The binder covered a largely hydrophobic, helical surface of vinculin from Hypocreales, edged by charged side chains and loops. The starting design was a 63-residue minibinder of two helices joined by a loop.

Target sequence: MATSWPQEVAWPVGFREHATQLGKYLRDALLCIERAKDQPVPHDLVKIMAMGALSLVNKIHNVPDFSSVHDALQMARTESKTAVDSTMQALDDIKKELKQAANIGQQTLEGIRTSHEVQNETKAAASESKDIGRTVLAMMREMKNADQHNRPSPIRTYASVAAGNGLAASIHNPLNQYKAPPAQVLREITVP

Starting binder: MSKKKKEKLIKEIEKLAEKMLEIIKAIMEELKNSSNVDPRVAKILFKGFLKLMEKVEEIMDEL

Folding the sequences together gives this model.
Amino acid sequence: MATSWPQEVAWPVGFREHATQLGKYLRDALLCIERAKDQPVPHDLVKIMAMGALSLVNKIHNVPDFSSVHDALQMARTESKTAVDSTMQALDDIKKELKQAANIGQQTLEGIRTSHEVQNETKAAASESKDIGRTVLAMMREMKNADQHNRPSPIRTYASVAAGNGLAASIHNPLNQYKAPPAQVLREITVP
Amino acid sequence: MSKKKKEKLIKEIEKLAEKMLEIIKAIMEELKNSSNVDPRVAKILFKGFLKLMEKVEEIMDEL
């Protein structure tokens, strides 16, 4: 259990000091992320970064030297279209990596099922929890990718992602095997 | 340093600010649906913002 995540940061009043503190926070947080390896990163860590960056950006707009340059802000609007495209590309790359990891996980589960069908009872329950999370992410990302690539509905490909998740779940969890059931079973799995 | 160079540097800072705002918006939409962030996603986000902040610091040192 990683308990040493950076806590709330007080942002300095001055622009330069604020920028320096944000850079320090980012470096400290990266070290914690690398030390935590596979552990999920707390939502608050990213929120502190976003709020600190937003506050810093607001200080840029209020710097007196910037306010004497009337049109410089509007030129940044053209550049923001480029920045949006770069951000969307970075998010798309992340989605592709996560989709590939989910596919590898599904192939691994299929291989394990084929090889160890008899011995999958307790281990499959643990794998089901992980796969449910990946399946939901992959379906959401496939829907976004399909819109960008103008493909036939990716909803048809959701069957392979859902099948991988449902296949492992239905074989080894007696409650899941009982019925496609219960949304309550899914809630219990997602309540950590 | 000339006035034209100062105006170019200020314009670059505003460009970086627009990039930060768009990334923040994308981050906040992705976070609405999860209580935790995938460590690979977080690493990419933090590295990206760190590069932007290093650029901001370089520009401020020239001003």

All structures and outcomes described here were predicted computationally, and none was measured in the laboratory. Each design was made from, and compared with, the best one so far, termed the incumbent.

The first swap, E18Q, changed a helix 1 glutamate that had no stable contact with the target. Predicted affinity was essentially unchanged, and the starting design remained the incumbent. Q18 hydrogen-bonded to target R77 in a shifted pose, apparently for no net gain.

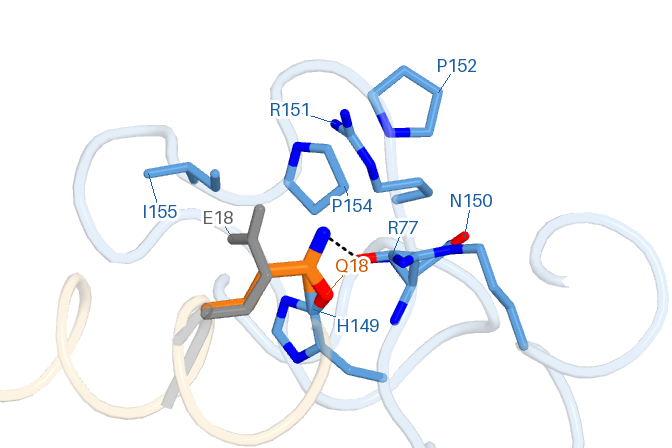
E18Q near target R77, with the old side chain in gray, the new one in orange and target residues in blue. The close-ups each come from a single predicted structure, whose polar contacts are dashed; the text goes by what most predictions agree on, which may be fewer bonds.

A42R and K43R were combined in helix 2, where A42 rested on target V41 and K43 grazed target L30, I33 and E34. Predicted affinity fell sharply, and the pair was discarded. The binder could no longer be placed reliably. Arginine may have been too large for the space at position 42, although neither swap was tried alone.

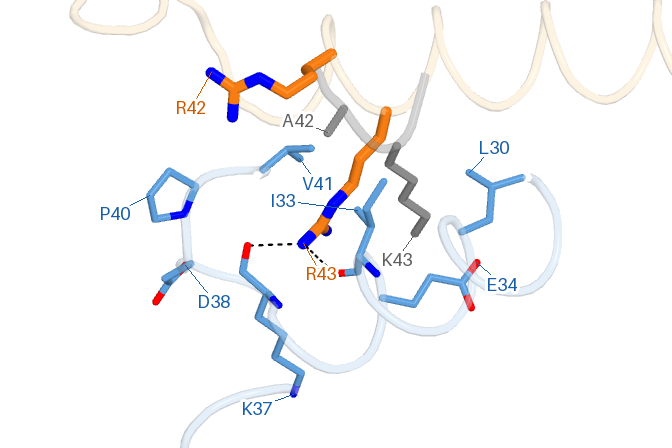
A42R and K43R beside target L30, I33, E34 and V41.

D38Q neutralized a loop aspartate with no persistent target partner. This design was a far poorer predicted binder and was dropped. Q38 also found no partner, but the pose moved: binder P39 and M53 lost target Q39 and L26, respectively, while binder L63 gained target F66. The aspartate may have supported the loop's shape, which target contacts alone would not reveal.

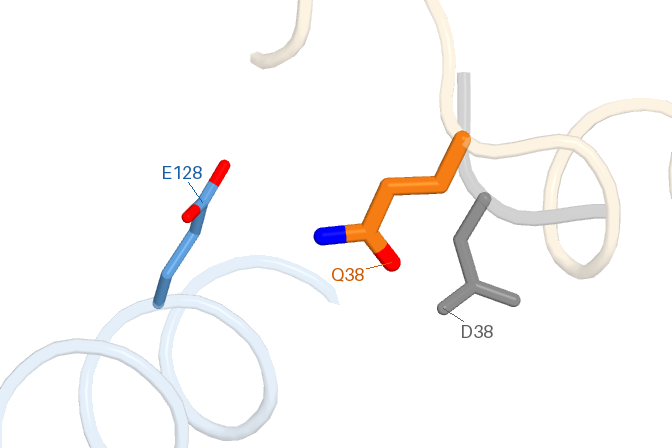
D38Q in the binder loop, with target E128.

The next design paired P39V with M53Y. In the incumbent, P39 lay against target D38 and Q39, and M53 against target A19, L22, L26 and L56. The pair was predicted to be strongly deleterious and was rejected. No dependable pose emerged. Losing proline at the start of helix 2, or forcing a rigid ring into the methionine's site, could each have been responsible.

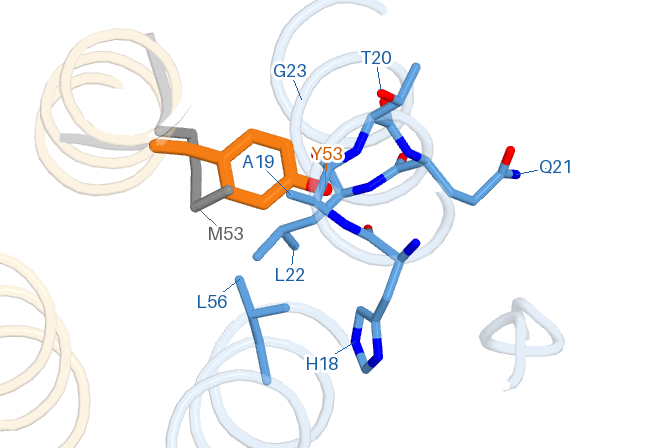
M53Y overlaid on the incumbent's pose, near target A19, L22 and L56.

V37G and M53A shortened that same methionine and a loop valine, which touched target V46 and shared a backbone hydrogen bond with target V41. Predicted affinity was much lower, so the incumbent stood. The binder's placement was uncertain. Both swaps removed hydrophobic surface, and glycine may also have loosened the loop.

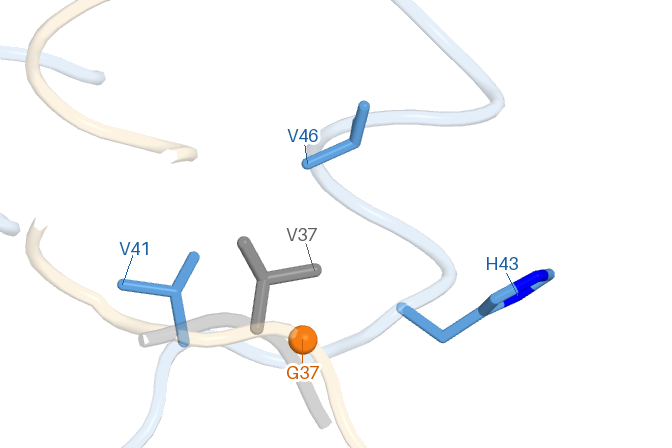
V37G overlaid on the incumbent's pose, with target V41, H43 and V46.

E14A was tried with S35E. Binder E14 had only brushed target I60 and F66, while S35 was hydrogen-bonded to target H43, backbone to backbone. Predicted affinity rose, and this design became the incumbent. A14 settled against target V69, and E35 kept the backbone pairing with further hydrogen bonding to H43. Either removing charge beside a nonpolar patch or securing the loop could explain the gain.

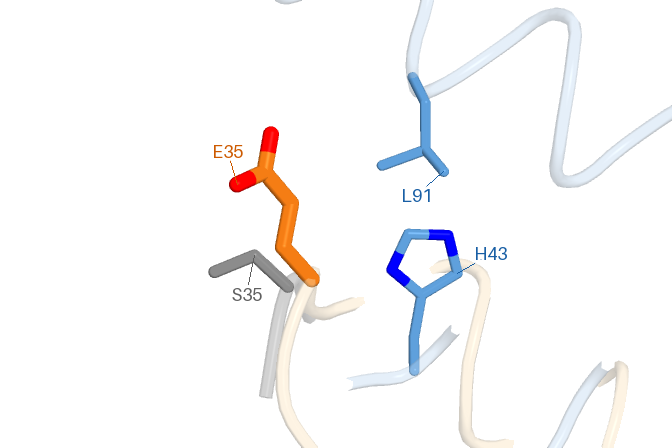
S35E with target H43 and L91.

P39I and K43Y replaced the proline beside target D38 and Q39 and a lysine that now lay against target E34. Predicted affinity fell steeply, and neither was kept. I39 reached target I33, A36, K37 and V41, and Y43 met target L30 and I33. Helix 2 gained contacts elsewhere, but helix 1 lost packing against target V46, A50 and V57, suggesting that one helix engaged at the other's expense.

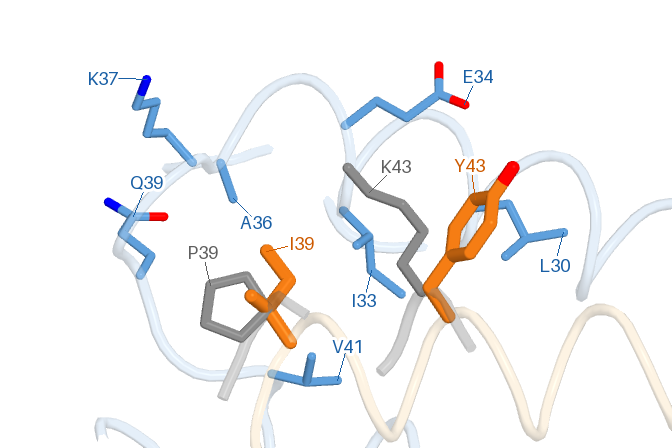
P39I and K43Y among target L30, I33, A36, K37 and V41.

I27A and K47R altered an isoleucine touching target V46 and M49 and a lysine touching target L30. The result was a better predicted binder, and both swaps were carried forward. R47 retained L30 and added a salt bridge to target E34, plausibly through arginine's longer reach. A27 only skimmed the surface, while binder M28 took over target A50 from I24. The swaps' separate contributions remained unresolved.

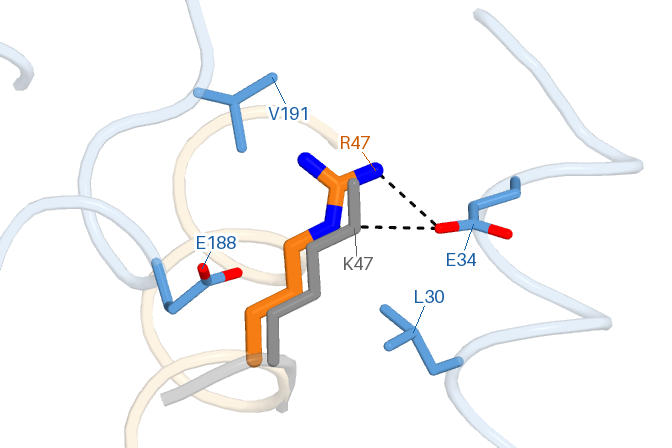
K47R with target L30 and E34.

In helix 1, I24M was combined with E30K. I24 had rested on target A53 and L54, and E30 had formed a salt bridge with target K95. Predicted affinity was lower, and the incumbent was retained. In a shifted pose, M24 touched target A50 and L54, K30 had no lasting partner, and binder L31 lost a backbone hydrogen bond to target H43. Both the charge reversal and the altered packing may have contributed.

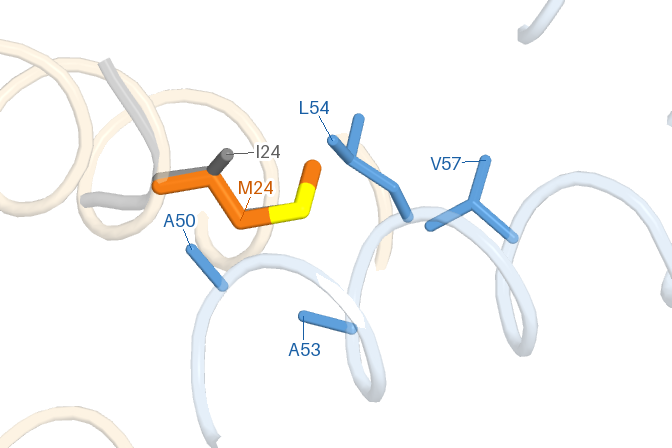
I24M beside target A50, A53, L54 and V57.

K32T and F49V changed a lysine without a regular target contact and a phenylalanine seated on target L22, L26 and A53. Together they were predicted to be neutral and were not adopted. T32 stayed free, and V49 touched target L26 and M49. As the pose shifted, binder M20 gained target A53, perhaps helping to offset lost polar links to target D65 and H43.

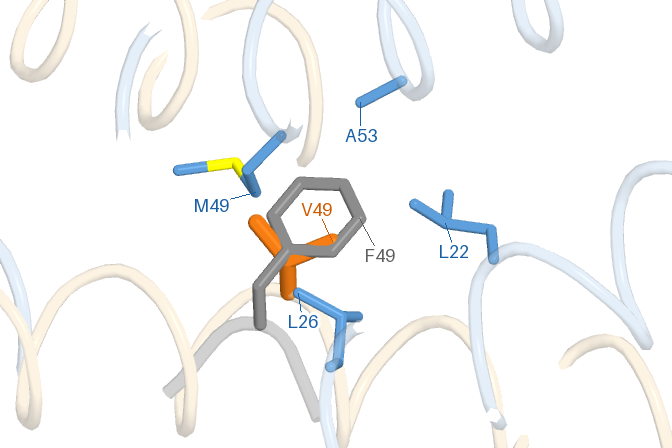
F49V with target L22, L26, M49 and A53.

I24M was then made alone, again replacing the isoleucine on target A53 and L54. It was predicted to be deleterious, and isoleucine stayed. M24 lay against target A50 and S80, the pose moved, and binder L31 again lost its hydrogen bond to target H43. Compact, branched isoleucine probably seated helix 1 better than flexible methionine did.

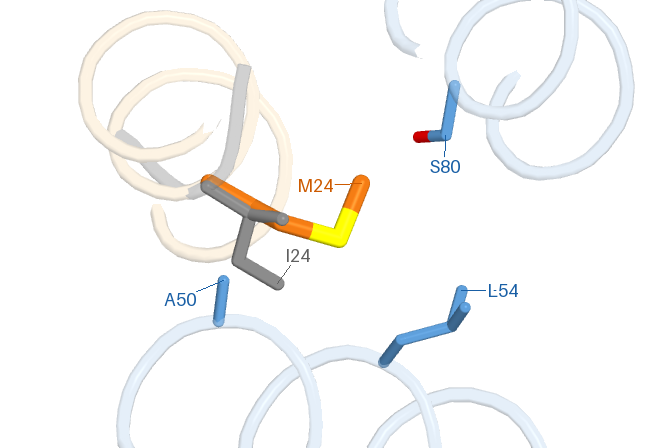
I24M with target A50, L54 and S80.

F49Y added a hydroxyl to the ring that contacted target L22, L26 and A53. Predicted affinity was higher, making this the new incumbent. Y49 nestled against target L22, M49, A53 and V57 and hydrogen-bonded to the A53 backbone. Elsewhere, binder K43 gained a salt bridge to target E34. Tyrosine likely suited the site by preserving aromatic packing while finding a polar partner.

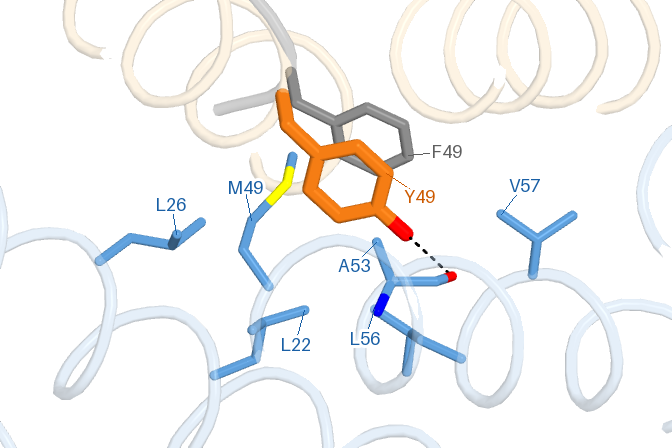
F49Y among target L22, M49, A53 and V57.

E54G removed a helix 2 glutamate that formed a salt bridge with target R27. Predicted affinity held about level, and the incumbent was unchanged. G54 made no sustained contact, while binder L63 picked up target F66. The bridge may have been worth little, as is common for ion pairs exposed to water.

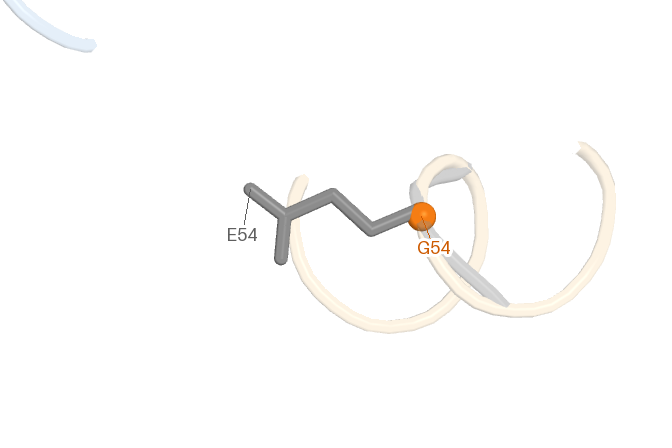
E54G in helix 2 of the binder.

K32M and M53L replaced a lysine now resting on target T87 and the methionine on target A19, L22 and L56. The design was neither a better nor a poorer predicted binder and was set aside. M32 kept T87, and L53 kept A19 and L22 but not L56. Leucine seemed an adequate substitute, being nonpolar and close to methionine in size.

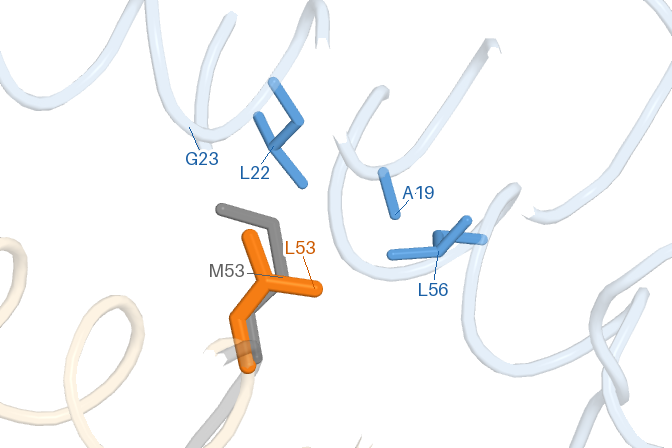
M53L near target A19, L22, G23 and L56.

V37E was paired with F46M. Binder V37 had held the loop against target V41 and V46, while F46 lay among target L26, A29, L30, I33, L45, V46 and M49. Predicted affinity fell far below the incumbent's, and both swaps were rejected. No trustworthy pose was obtained. A charge beside target V46, or loss of the ring from its hydrophobic pocket, offered plausible explanations.

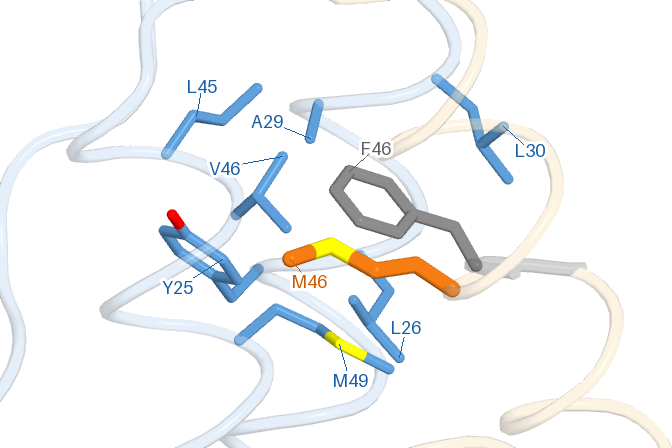
F46M overlaid on the incumbent's pose, among target L26, A29, L30, L45, V46 and M49.

The best design overall carried E14A, I27A, S35E, K47R and F49Y. It was a far better predicted binder than the starting design, and its interface was modelled with confidence.

Final binder: MSKKKKEKLIKEIAKLAEKMLEIIKAAMEELKNSENVDPRVAKILFRGYLKLMEKVEEIMDEL

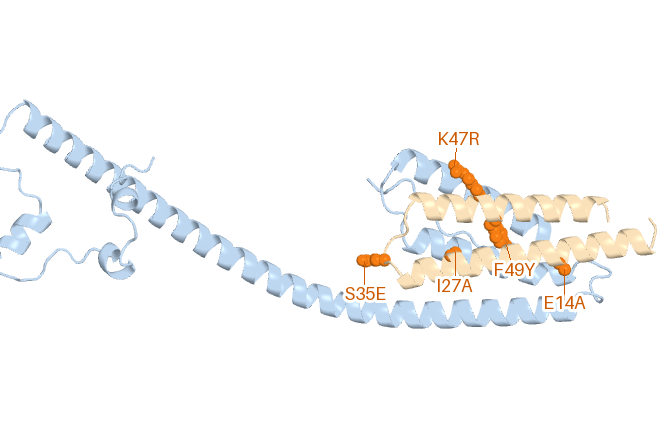
The final complex, with the target in pale blue, the binder in pale orange and the changed side chains as orange spheres.

Overall, the predictions favored a hydrophobic binder face, with I10, I13, M20, L21, I24, M28 and L31 on helix 1 and F46, Y49, L50, M53, V56 and M60 on helix 2. Single swaps supported branched isoleucine over methionine at 24 and a hydrogen-bonding aromatic ring at 49. Paired swaps suggested a medium-sized nonpolar residue at 53, alanine at 14 and 27, glutamate at 35, and arginine at 47 within reach of target E34. The predictions also favored leaving V37, D38, P39, A42 and F46 intact, since every design that altered one had much lower predicted affinity. Glutamine at 38 was the clearest choice to avoid; glycine or charge at 37, bulk at 42, loss of the ring at 46 and extremes of size at 53 were disfavored only on the evidence of paired swaps.